# Minibinder changes against wcw_0540

The target was UPF0235 protein wcw_0540 from Waddlia chondrophila.

Target sequence: MWISTKEGVVLPVKLIPNAGKDEISGWENGILKVRITAVPEKGKANAHLIKFLASQLKVSKSDITLIKGEKNRHKTLLIKGDADVVGERLSIYT

Starting binder: MRERVKAAVRRAKRTGDPELVLEALEREGVLEPKVLRNLRRSVAKMSPEAAIHYLDTLFGEDD

All structures and binding effects here are computed predictions that only experiments could confirm.

## M46R, L58T and F59I

The first mutant changed the binder's loop residue Met46, which lay against target Asn29, and two helix 4 residues: Leu58, resting on target Ile3 and Pro12, and Phe59, grazing target Ile3 and Lys68. It ranked far below the start and gave no reliable bound model. Losing leucine's nonpolar contact may have mattered, but the changes could not be separated.

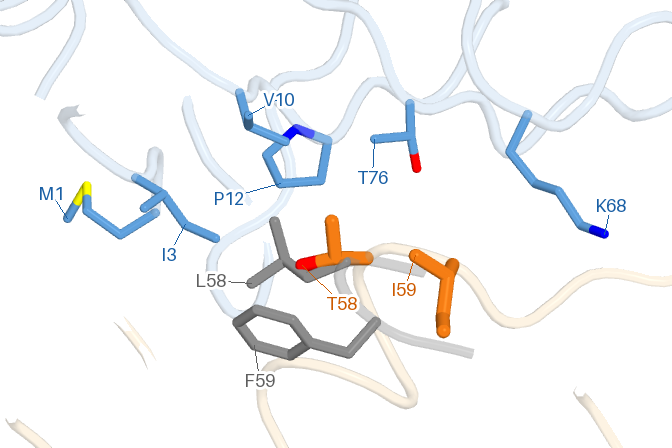
L58T and F59I near target Ile3, Pro12 and Lys68, with old side chains gray, new ones orange and target residues blue. Throughout, dashed lines are the polar contacts of just the one model drawn; a bond that most other predictions lack is treated as absent in the text.

## T57I

Thr57, in binder helix 4, touched target Pro12 and hydrogen-bonded through its backbone to target Lys68 and Thr76. With isoleucine the modelled interface improved, and this mutant became the working design. Ile57 kept those contacts and also reached target Ile31 and His74, while binder Tyr54 gained contact with Pro12. The larger, nonpolar side chain probably covered this patch of the target's strands more fully.

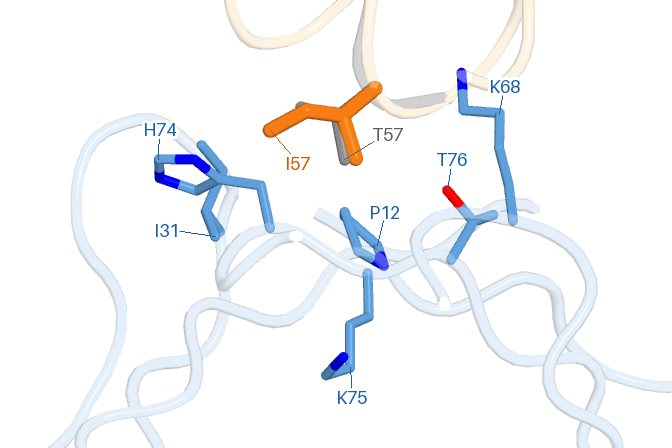
T57I with target Pro12, Ile31 and His74.

## M46I, I57G and L58F

This mutant replaced binder Met46, beside target Asn29, along with Ile57 and Leu58, which both contacted target Pro12. It ranked far lower than the working design, and its placement on the target was uncertain. Glycine removes the side chain and tends to destabilize helices, while phenylalanine may have crowded its site.

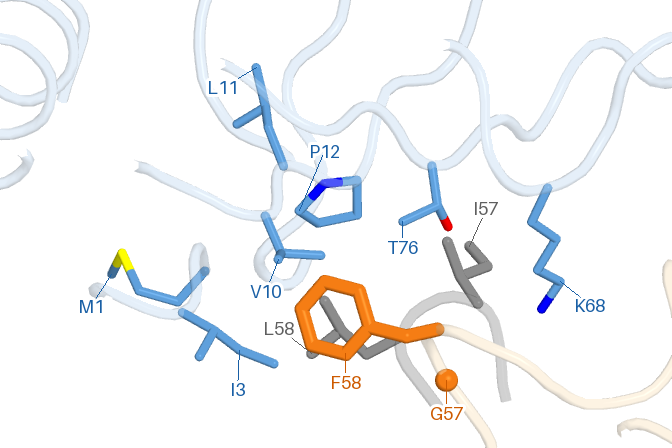
L58F and I57G with target Ile3, Pro12 and Thr76.

## L39I, H53F and L58A

Binder Leu39, in helix 3, brushed target Ile3. In helix 4, His53 leaned on and hydrogen-bonded to target His74, and Leu58 covered target Ile3 and Pro12. Changing all three sent the ranking far lower, with no dependable complex predicted. Phenylalanine cannot make histidine's hydrogen bond and alanine lacks leucine's reach, so either could have contributed.

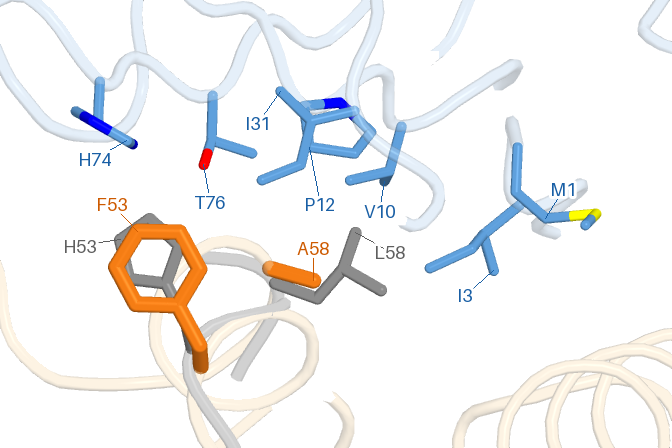
L58A and H53F with target Ile3, Pro12 and His74.

## E3P, S42G and D63Q

Glu3, in binder helix 1, had no consistent target contact. Ser42 in helix 3 grazed target Met1, and the terminal Asp63 hydrogen-bonded to target Asn72. The mutant ranked higher, so all three changes joined T57I in the working design. Pro3 still had no regular partner, Gly42 still grazed Met1, and Gln63 only brushed Asn72. These contacts did not explain the gain.

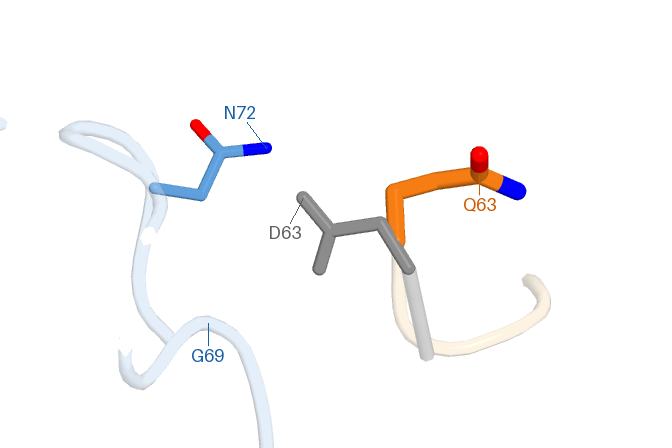
D63Q with target Gly69 and Asn72.

## V35I, G42L and L58F

In binder helix 3, Val35 rested on target Ile3 and Gly42 skimmed target Met1; Leu58 met Ile3 from helix 4. With all three enlarged, the mutant ranked far lower. No trustworthy binding arrangement emerged, perhaps because the added bulk left too little room for the target's N-terminal segment.

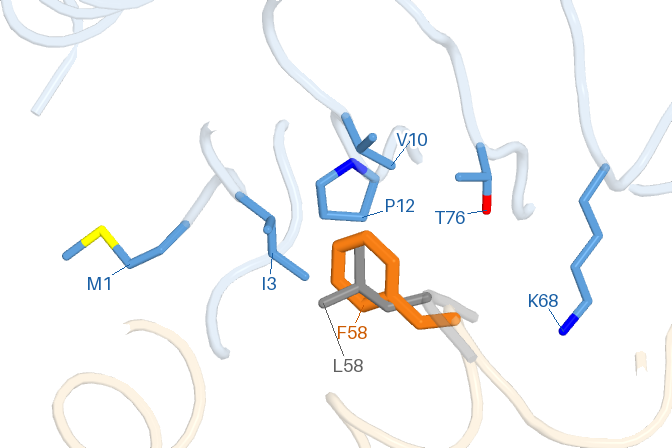
L58F with target Met1, Ile3 and Pro12.

## L31F, L58E and Q63Y

The binder's loop residues Leu31 and Gln63 lightly touched target Ile3 and Asn72, respectively, while Leu58 sat against target Ile3 and Pro12. This combination fell far down the ranking and could not be placed reliably. Burying a charged glutamate against nonpolar residues would be costly, although that change was not tested alone.

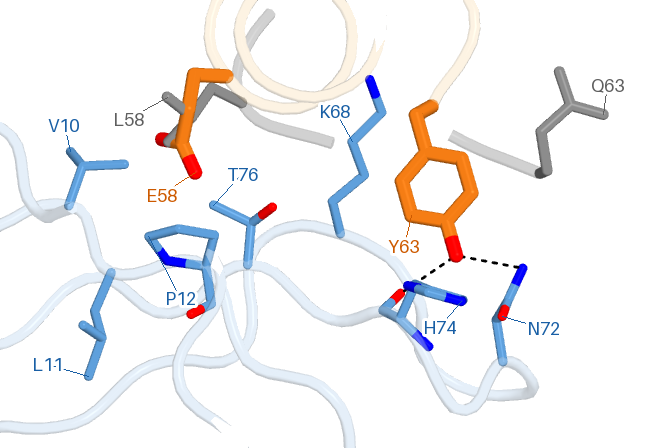
L58E and Q63Y with target Pro12, Lys68 and Asn72.

## D56P, L58F and E61Q

The backbone of Asp56, in binder helix 4, hydrogen-bonded to target Lys68, which the binder's loop residue Glu61 grazed. Both were changed along with Leu58, the partner of target Ile3 and Pro12. The result ranked far lower, without a credible bound structure. Proline may have distorted the helix, and L58F, common to several low-ranking mutants, was also suspect.

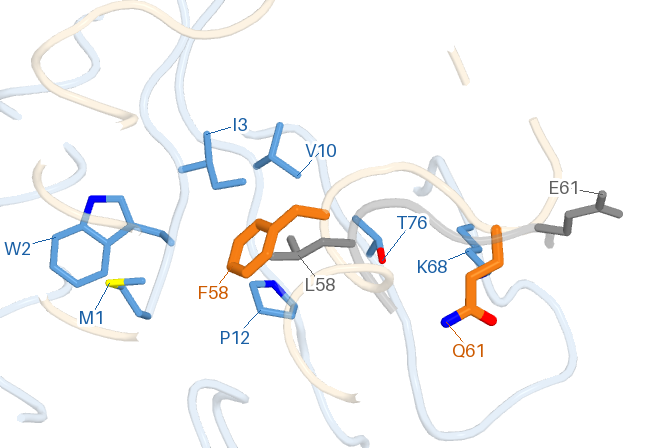
L58F and E61Q with target Ile3, Pro12 and Lys68.

## G42I

Gly42, in binder helix 3, made only glancing contact with target Met1. The isoleucine mutant ranked lower, even though its side chain settled against Met1. Contact with a probably mobile chain end may not have repaid the cost of accommodating a bulky, branched residue.

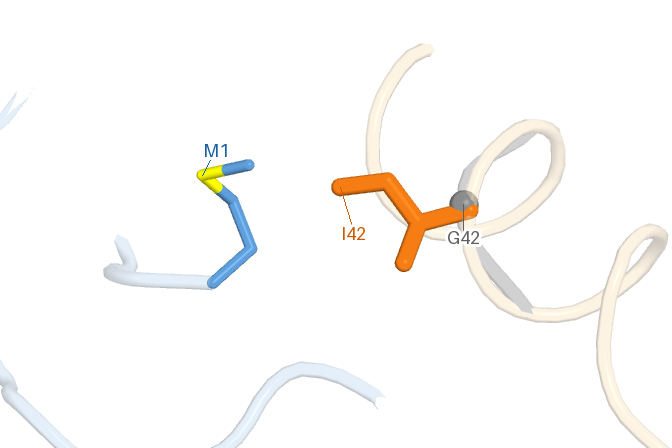
G42I with target Met1.

## F59L

Phe59, at the end of binder helix 4, lay at the fringe of target Ile3 and Lys68. The modelled interface deteriorated with leucine. Leu59 kept both light contacts, but binder His53 lost its hydrogen bond to target His74. The aromatic ring may therefore have helped position the helix despite touching little of the target.

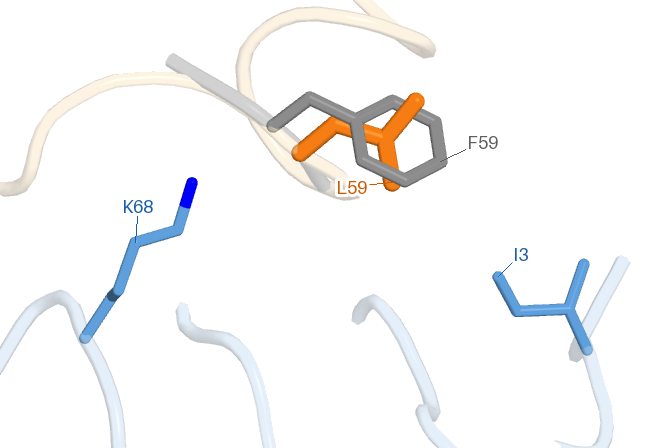
F59L with target Ile3 and Lys68.

## Y54R

Tyr54, in binder helix 4, nestled against target Met1, Pro12 and Gly30 and hydrogen-bonded to the Met1 backbone. Arginine here ranked far lower and left the binding geometry unresolved. A flexible, charged side chain probably could not replace a broad ring with a precisely placed hydroxyl.

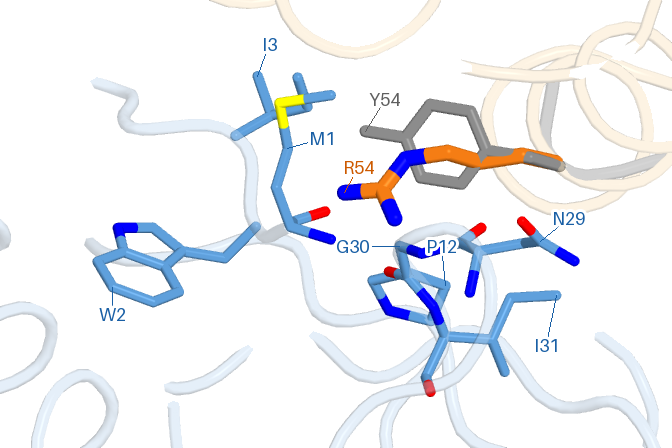
Y54R laid onto the earlier design's pose, with target Met1, Pro12 and Gly30.

## A50S

Ala50, in binder helix 4, sat against Asn29 in a target loop. Serine left the ranking essentially unchanged and was not carried forward. Ser50 kept the contact and added a hydrogen bond to Asn29, which may merely have compensated for bonds both groups would otherwise make with water.

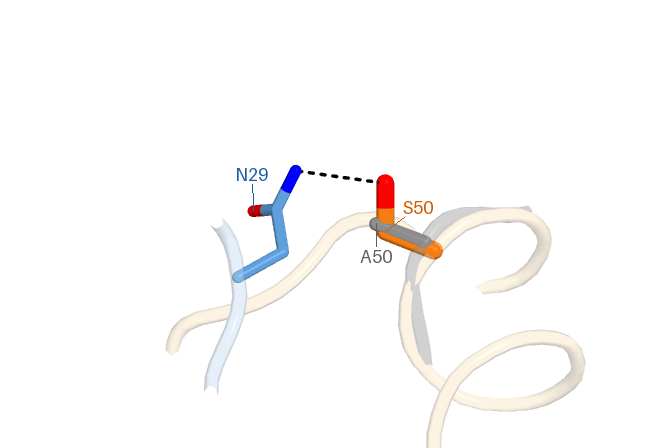
A50S with target Asn29.

## L39F

In the working design, Leu39 of helix 3 now rested against target Ile3. Replacing it with phenylalanine made the modelled interface deteriorate sharply. Phe39 contacted target Met1 as well as Ile3, and binder Phe59 also settled onto Ile3. The extra contacts did not explain the drop, though the larger ring may have strained the binder's own packing.

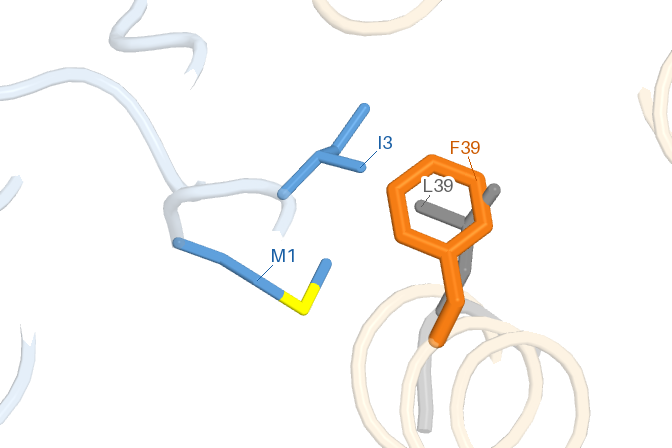
L39F with target Met1 and Ile3.

## Y54H

Histidine replaced binder Tyr54, which spanned target Met1, Pro12 and Gly30 and bonded to the Met1 backbone. The mutant ranked far lower. His54 kept the Met1 and Gly30 interactions and added a hydrogen bond to target Asn29, but lost Pro12. Together with Y54R, this suggested that tyrosine's larger aromatic surface mattered more than additional polar bonding.

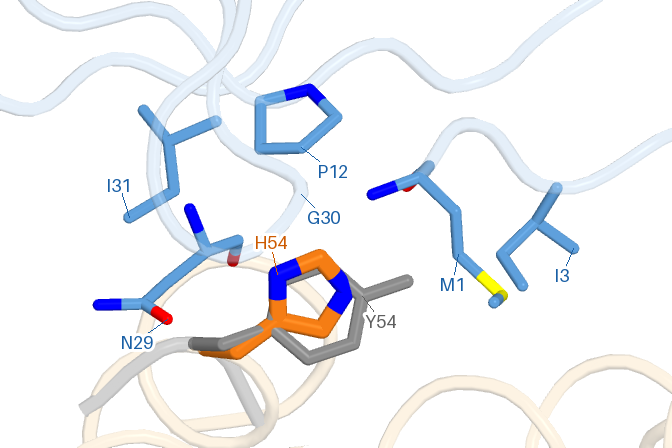
Y54H with target Met1, Pro12, Asn29 and Gly30.

## I57L, F59Y and E61D

Binder Ile57 contacted target Pro12, Ile31 and His74, while binder Phe59 and Glu61 both skimmed target Lys68. After these changes the modelled interface deteriorated greatly. Leu57 additionally reached target Lys75 and the Asp61 backbone hydrogen-bonded to Lys68, but Tyr59 grazed only target Ile3, and binder Asp62 lost its bond to the target Gly69 backbone. Together, these conservative changes may have displaced the binder's tail.

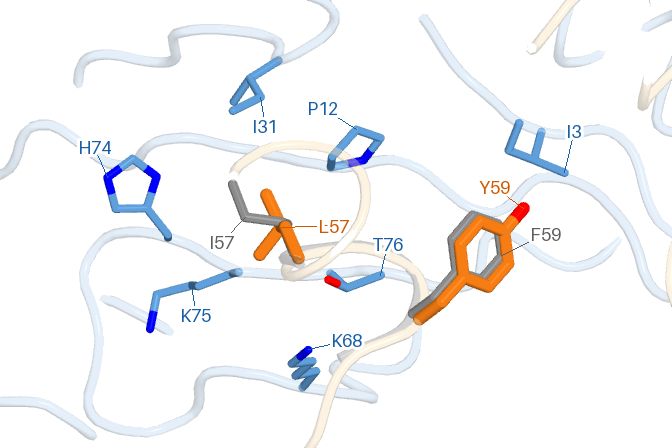
I57L and F59Y with target Ile3, Pro12, His74 and Lys75.

## A50V

Valine replaced binder Ala50, whose methyl group lay against target Asn29. This mutant ranked lower. Val50 still touched Asn29, but binder Met46 lost that contact, His53 lost its hydrogen bond to target His74, and Tyr54 lost its packing against target Pro12. Since serine was tolerated, the bulkier valine probably nudged helix 4 out of position.

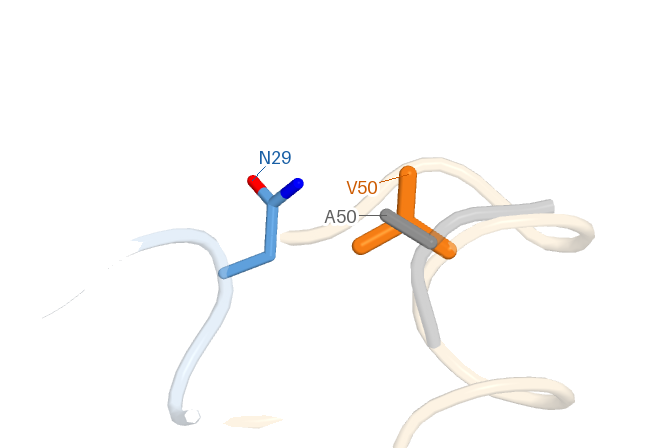
A50V with target Asn29.

## L39F, I57V and E61P

Binder Leu39 contacted target Ile3, Ile57 covered target Pro12, Ile31 and His74, and Glu61 brushed target Lys68. Their joint replacement ranked far below the working design. Phe39 again added target Met1, Val57 no longer reached Ile31, and Pro61 stayed peripheral. L39F had caused a large drop alone and may have sufficed here.

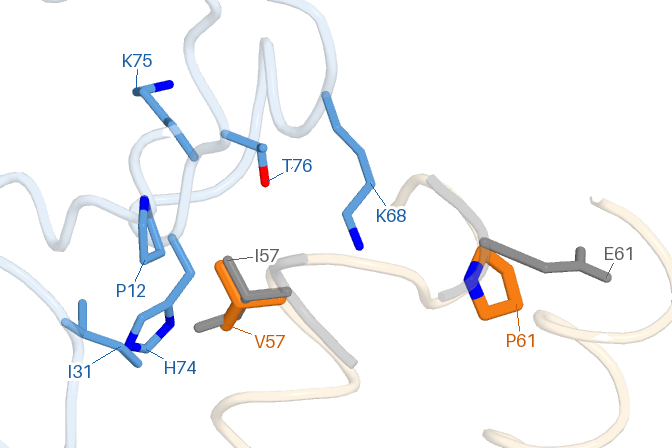
I57V and E61P with target Pro12, Ile31, Lys68 and His74.

## The design with E3P, S42G, T57I and D63Q

The best design overall carried these four changes and ranked far higher than the start, with a confidently predicted interface.

Final binder: MRPRVKAAVRRAKRTGDPELVLEALEREGVLEPKVLRNLRRGVAKMSPEAAIHYLDILFGEDQ

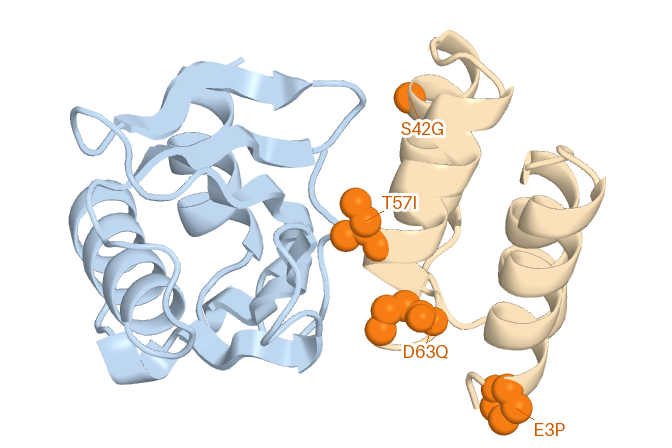
The final complex, with the target pale blue, the binder pale orange and side chains that differ from the start as orange spheres.

## What the predictions favor

The predictions favored an interface carried by binder helix 4: isoleucine at 57 against target Pro12, Ile31 and His74, and tyrosine at 54 across target Met1, Pro12 and Gly30. Leucine appeared best at 58, although it was only ever replaced alongside other changes. Aliphatic Val35 and Leu39 from helix 3 completed the nonpolar surface around target Ile3.

Around this core, the favored design kept hydrogen bonds from binder His53 to target His74, from the binder backbone at 56 and 60 to target Lys68, and from binder Asp62 to the target Gly69 backbone. Small residues suited binder positions 42 and 50, and phenylalanine suited 59.

The predictions argued against extra bulk at binder positions 39, 42 and 50, against arginine or histidine at 54, and, less directly, against replacing Leu58. Added contacts alone were a poor guide: this target appeared to prefer closely fitting nonpolar side chains that left the neighboring interactions intact.